The binder covers a mostly helical face of its target, an XRE family transcriptional regulator from Actinomycetes. Leucines, phenylalanines and histidines form the middle of this surface, charged residues lie at either end, and a loop runs along one edge.

Target sequence: MREAIFATATSDGFLLRLTEAQKDLIREVLLFQADRPGGYRTSVVRLGVDRESASQVMRKVSDSNPEFSLHEIHVLFAALSSTPIMIPSEEAFYERIGFFRENSFALAAGLLNAAEAASDKGGNLSAND

Starting sequence of the 63-residue minibinder: PPKTFEDYFAVARRAFNAEDKEEAKRYFREALRVLKEIRADPEGARLVRGYRRLVRVYLRVLS

At the start, the binder's third helix makes most of the contacts. Its L47, Y51, L54, V57 and Y58 cover target L70, H74, F77 and L112. At one end, binder E43 and R46 form salt bridges with target R101 and E102; at the other, binder R53 and R60 meet an acidic patch made by target E116 and D120. The first helix adds contacts with the histidines and the loop.

All structures and outcomes here are computed predictions, untested by experiment. Each candidate is compared with the parent sequence, the best design up to that point.

## Candidate 1: positions 47 and 50

Mutating L to N at position 47 and G to W at position 50 reduces predicted binding. Binder L47 rests against target F77, whereas asparagine hydrogen-bonds to the backbone of target V45. The tryptophan spreads over target F77, F105 and their neighbours, but the binder shifts and its R46 loses the salt bridge to target E102. A bulky ring replacing glycine may wedge the helix out of place.

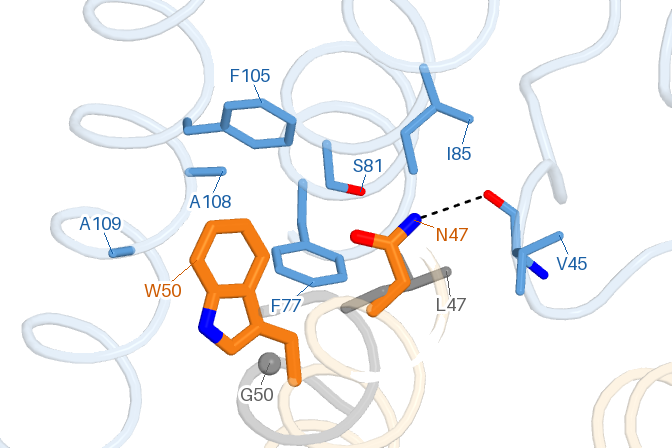
L to N at position 47 and G to W at position 50 near target V45, F77 and F105, with old side chains gray, new ones orange and target residues blue. Each close-up shows one of several predicted models, with close polar atoms joined by dashes; a bond that most other predictions lack is treated as absent in the text.

## Candidate 2: positions 52 and 54

With R to Y at position 52 and L to I at position 54, the candidate comes out behind in the prediction. Neither side chain at 52 steadily touches the target. Isoleucine keeps leucine's contacts with target H74 and L112 and adds F77, but binder Y51 loses its hydrogen bond to H74. Isoleucine branches closer to the backbone, which may disturb the fit of its neighbours.

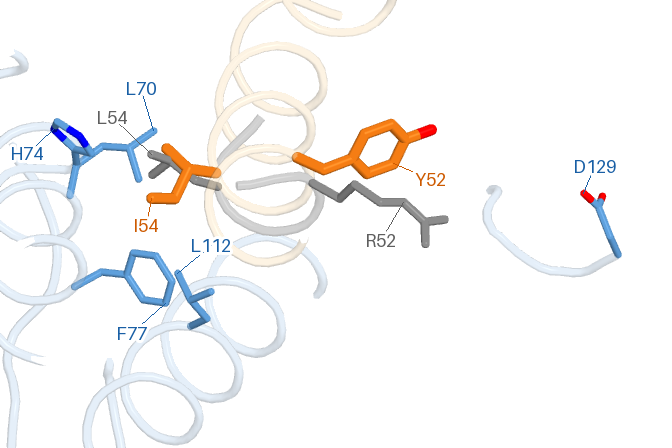
R to Y at position 52 and L to I at position 54, with target H74, F77 and L112.

## Candidate 3: positions 6 and 53

E to V at position 6, together with R to Y at position 53, is expected to hurt binding greatly. Valine trades a salt bridge with target R46 for nonpolar contact with target V45. Tyrosine still lies against target L112 and E116, but lacks arginine's hydrogen bond to N113 and salt bridge to E116. Lost charge pairing at either site could explain the drop.

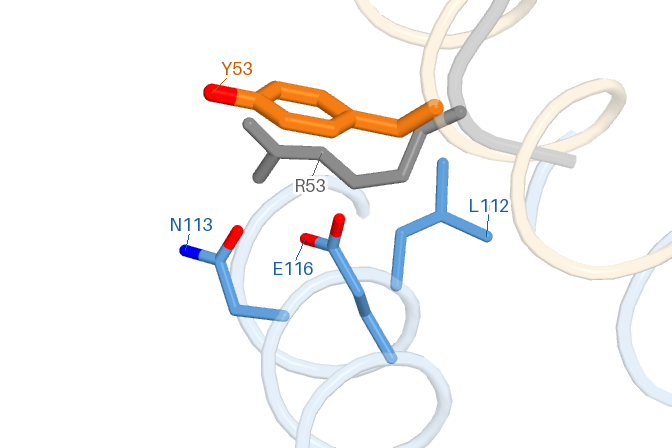
R to Y at position 53 beside target L112, N113 and E116.

## Candidate 4: positions 43 and 50

Predicted binding is sharply reduced by E to G at position 43 and G to A at position 50. In the parent sequence, E43 pairs with target R101 and leans on F105, while G50 just grazes target F77 and L112. The candidate cannot be placed reliably, so its contacts are unknown. Glycine removes the charge and tends to loosen helices, and alanine may crowd a close approach to the target.

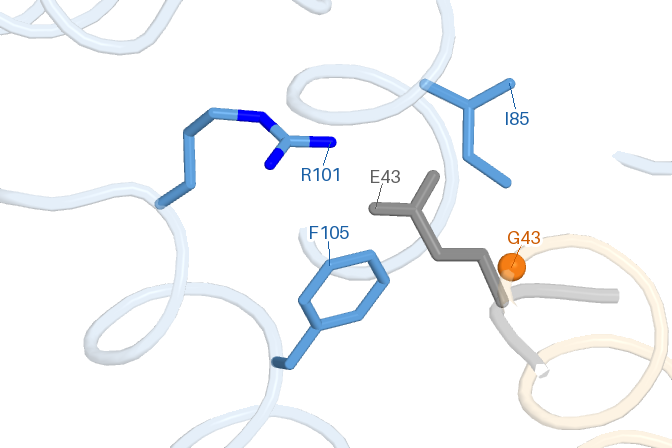
E to G at position 43, with target I85, R101 and F105.

## Candidate 5: positions 46 and 56

Combining R to V at position 46 with R to Y at position 56 puts the candidate behind in the prediction. Binder R46 forms a salt bridge with target E102 and lies along F105; the short, neutral valine only brushes F105. Position 56 has little contact before or after, making the loss at 46 the likelier cause.

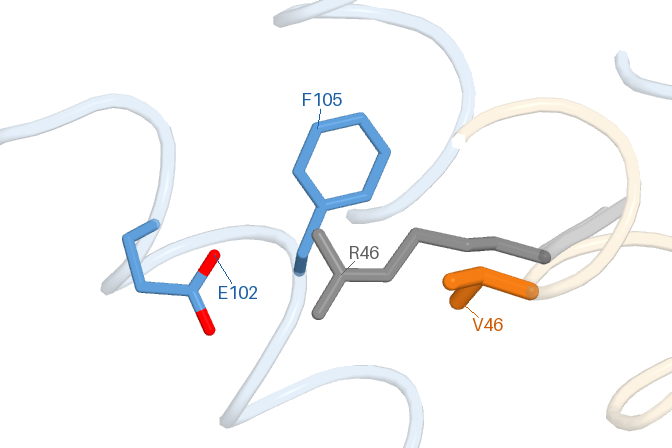
R to V at position 46 near target E102 and F105.

## Candidate 6: positions 6 and 54

The mutations E to L at position 6 and L to F at position 54 strongly reduce predicted binding. Binder L6 touches target V45 and R46 but cannot form the old salt bridge. Phenylalanine adds target L70, I73 and F77 to the contacts at 54, yet binder L47 comes off F77. The larger ring may be gaining contact at its neighbours' expense, though its effect cannot be separated from that of position 6.

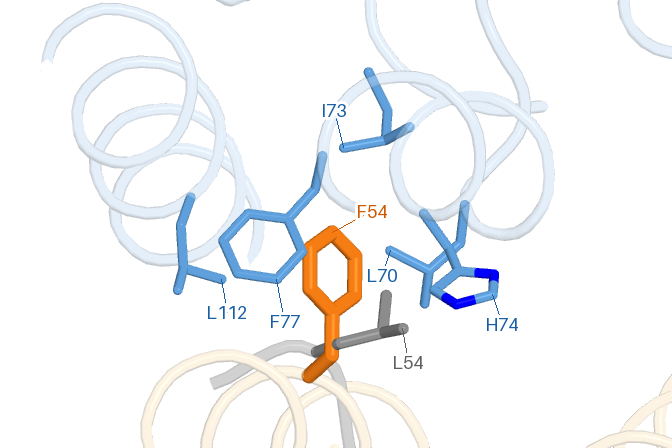
L to F at position 54 among target L70, I73, H74, F77 and L112.

## Candidate 7: positions 43 and 60

The mutations E to D at position 43 and R to K at position 60 improve predicted binding. Both preserve charge. Aspartate keeps the salt bridge to target R101 and the contact with F105. Lysine still pairs with target E116 and D120, and now also lies against S119 and D120. The smaller side chains may fit these charged ends more neatly, although neither is tested alone. Both mutations enter the parent sequence.

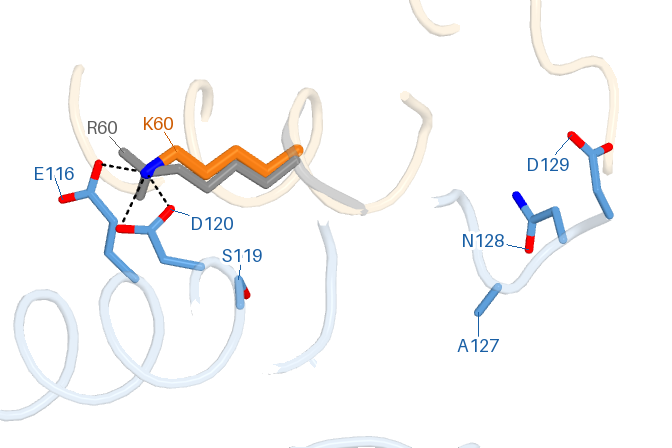
R to K at position 60 beside target E116, S119 and D120.

## Candidate 8: positions 51 and 53

With Y to D at position 51 and R to I at position 53, the candidate falls far behind in the prediction. Binder Y51 sits against the target's loop, H74 and F77, hydrogen-bonding to H74 and the loop backbone; aspartate makes no lasting contact. The binder adopts a different pose, with I53 meeting target D24, R27 and E28 in place of L112, N113 and E116. This suggests that one or both original residues help locate the helix.

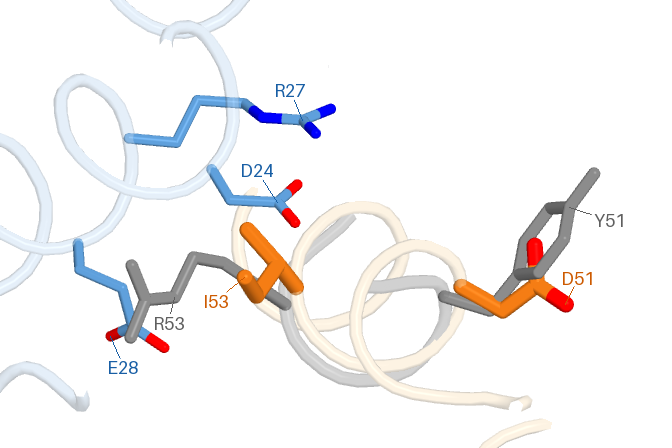
Y to D at position 51 and R to I at position 53, with the old binder laid onto the new pose near target D24, R27 and E28.

## Candidate 9: positions 53 and 60

R to W at position 53, paired with K to R at position 60, is expected to hurt badly. No reliable binding arrangement emerges. Arginine at 60 already pairs with the acidic patch in the starting design, so suspicion falls on the tryptophan, which cannot replace the salt bridge from binder R53 to target E116.

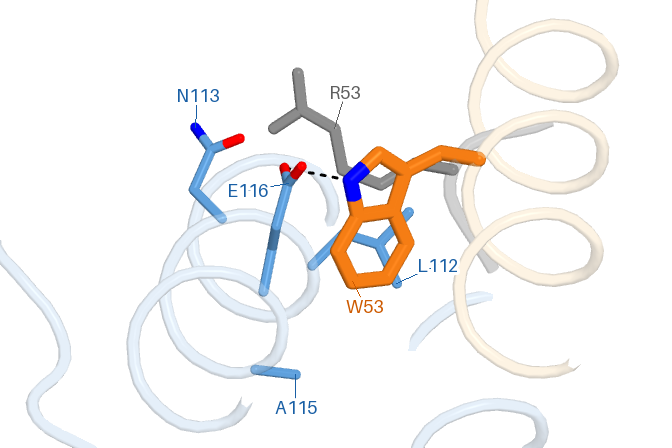
R to W at position 53, with target L112, N113, A115 and E116.

## Candidate 10: positions 47 and 57

Predicted binding is greatly reduced by L to V at position 47 and V to K at position 57. In the parent sequence, L47 contacts target V45, F77 and I85, and V57 contacts target L70 and E116. The candidate's placement is uncertain. Valine may be too short at 47, or lysine may bring a charge too close to the nonpolar L70.

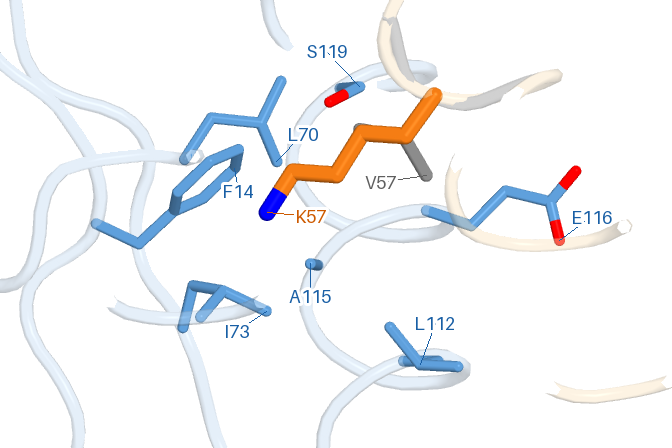
V to K at position 57, laid onto the parent sequence's pose near target L70, I73, L112 and E116.

## Candidate 11: positions 5 and 6

Changing F to M at position 5 and E to Q at position 6 is expected to hurt. Methionine loses a faint contact with the target's L47, while glutamine keeps touching that residue and adds target G48 and a hydrogen bond to the backbone of target R46. Elsewhere, hydrogen bonds to target H71 appear, while some packing on target V45 and E116 disappears. These mixed changes do not clearly explain the result.

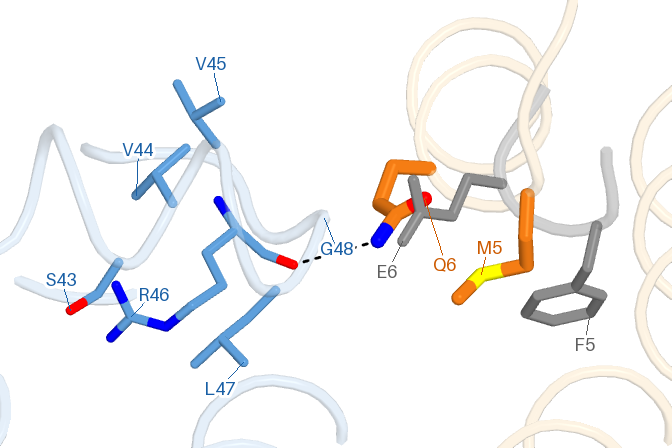
F to M at position 5 and E to Q at position 6 beside the target loop from S43 to G48.

## Candidate 12: positions 9 and 46

The candidate carrying F to M at position 9 and R to Q at position 46 comes out far behind in the prediction. Methionine scarcely reaches target H74, where phenylalanine rests, and binder Y51 loses its hydrogen bond to that histidine. Glutamine gives up the salt bridge to target E102 and most contact with F105, while binder D43 detaches from target R101 and F105. The damage seems to spread beyond the mutated residues.

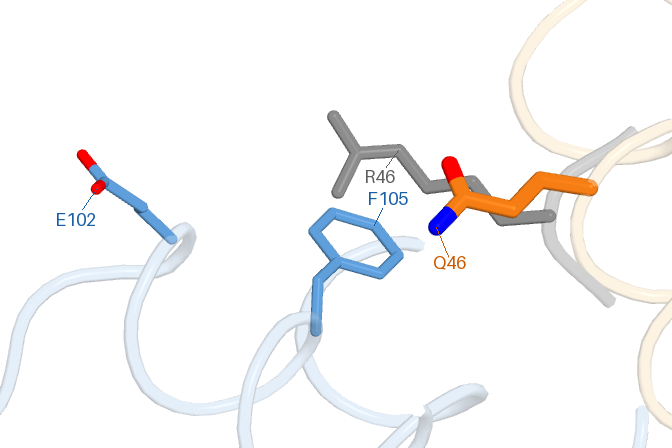
R to Q at position 46 near target E102 and F105.

## Candidate 13: positions 47 and 48

Predicted binding is reduced by L to F at position 47 and V to T at position 48. Phenylalanine keeps target F77 and I85, leaves V45 and reaches S81 and S82. Threonine loses only a glancing contact with target V45. One possible cost is that the ring covers serine hydroxyls without offering them a good hydrogen-bond partner.

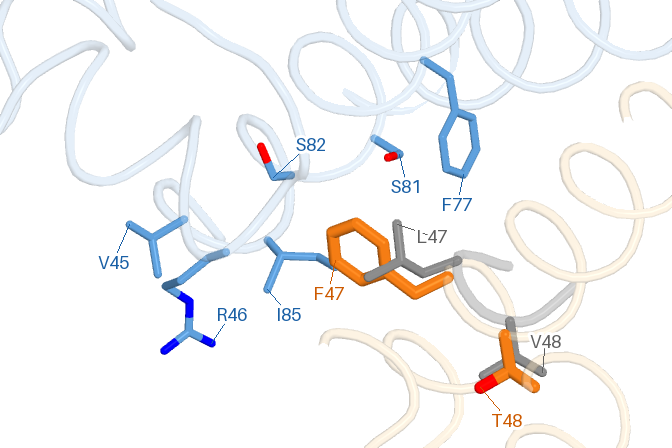
L to F at position 47 and V to T at position 48, with target V45, F77, S81, S82 and I85.

## Candidate 14: positions 17 and 47

Predicted binding is greatly improved by N to S at position 17 and L to Q at position 47. Like leucine, glutamine lies against target F77 and I85, but its amide also hydrogen-bonds to S81 and S82, which plausibly suits this partly polar site. Serine, unlike the asparagine it replaces, hydrogen-bonds to target H71. Binder F16 and Y58 also gain contact with H71, although R13 loses its hydrogen bond there. Either mutation or both may be responsible, and both join the parent sequence.

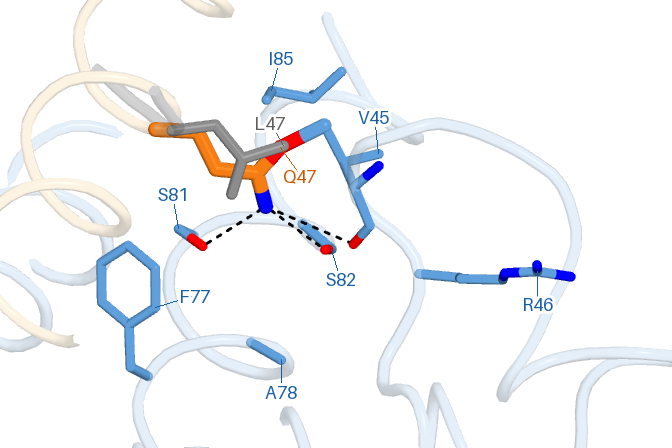
L to Q at position 47 among target F77, S81, S82 and I85.

## Candidate 15: positions 6 and 12

E to Y at position 6 and A to G at position 12 leave predicted binding essentially unchanged. In this parent sequence, E6 only skims the target loop, and tyrosine does likewise. Position 12 makes no steady target contact in either form. Binder K60 loses its salt bridge to target E116 without evident cost. Neither mutation is kept.

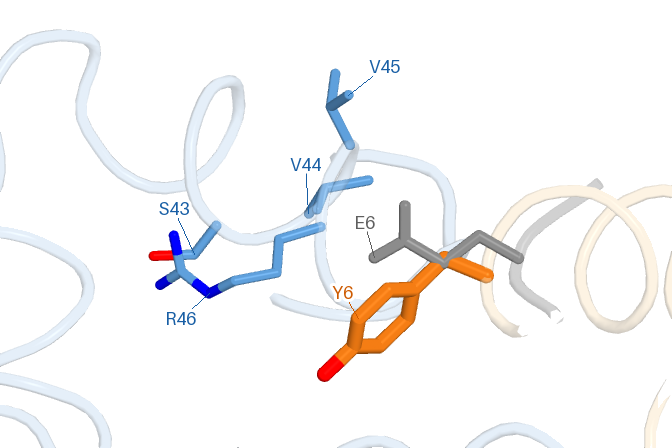
E to Y at position 6 beside target S43, V44, V45 and R46.

## Candidate 16: positions 6 and 61

With E to Y at position 6 and V to A at position 61, the candidate comes out about level in the prediction. Tyrosine now rests on the target's L47, while alanine gives up most of valine's contact with target L70. These changes may offset each other, or both may be minor. The parent sequence stays as it is.

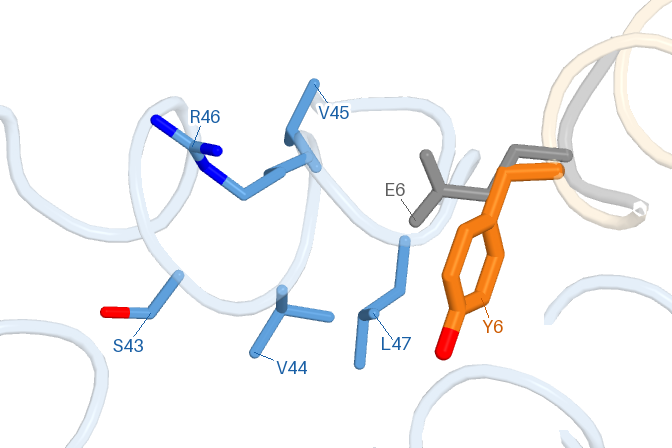
E to Y at position 6 along the target loop from S43 to L47.

## Candidate 17: positions 1 and 6

Pairing P to D at position 1 with E to Y at position 6 is expected to make little difference. Position 1 has no lasting target contact either way, and tyrosine merely grazes target R46. Similar results with three different partner mutations suggest that tyrosine at 6 is roughly neutral here. The parent sequence is retained.

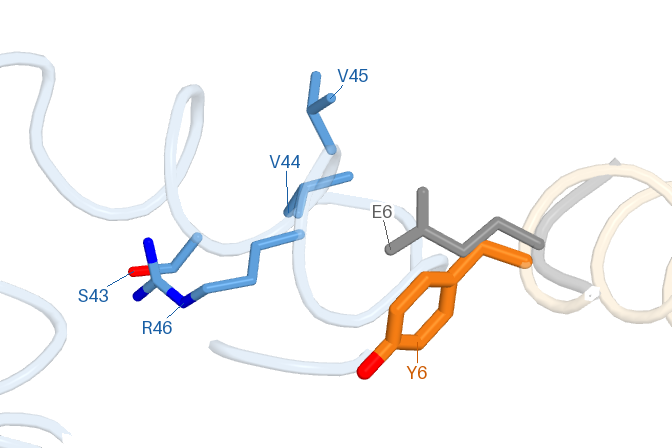
E to Y at position 6 near target S43, V44, V45 and R46.

## Candidate 18: positions 46 and 54

Mutating R to S at position 46 and L to A at position 54 severely reduces predicted binding. Serine loses the salt bridge to target E102 and most contact with F105; alanine keeps target L112 but no longer reaches H74. The binder shifts, lifting its R13 and F16 off target H71 and its Q47 off F77. The shorter side chains probably leave the helix poorly supported, and neither is carried forward.

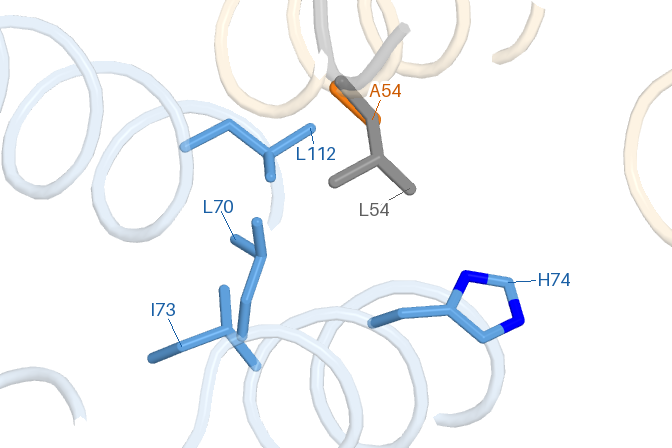
L to A at position 54, with target L70, I73, H74 and L112.

## What the target wants from a binder

The best design overall is candidate 14, which comes out far ahead of the start in the prediction. It carries N to S at position 17, E to D at position 43, L to Q at position 47 and R to K at position 60.

Final sequence: PPKTFEDYFAVARRAFSAEDKEEAKRYFREALRVLKEIRADPDGARQVRGYRRLVRVYLKVLS

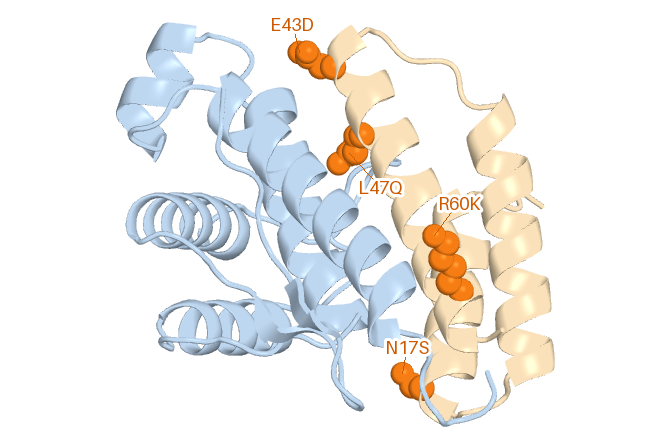
The whole final complex, with the target pale blue, the binder pale orange and side chains that differ from the start as orange spheres.

The predictions favor a helix with a closely fitted, largely nonpolar middle: tyrosine at 51 against target H74 and F77, leucine at 54 against H74 and L112, and valine at 57 against L70. Around it they favor hydrogen-bonding side chains, with glutamine at 47 reaching target S81 and S82, and serine at 17 and tyrosine at 58 meeting target H71. At the ends they favor complementary charges: aspartate at 43 for target R101, arginine at 46 for E102, and arginine at 53 and lysine at 60 for the patch at E116 and D120.

The predictions argue against replacing the arginines at 46 and 53, reshaping the leucine at 54 or enlarging the glycine at 50. Every candidate that does so falls behind, although each also carries a second mutation. Extra contact from a large aromatic ring is no guarantee of better predicted binding; the favored side chains match the local charge and polarity while leaving the helix in place.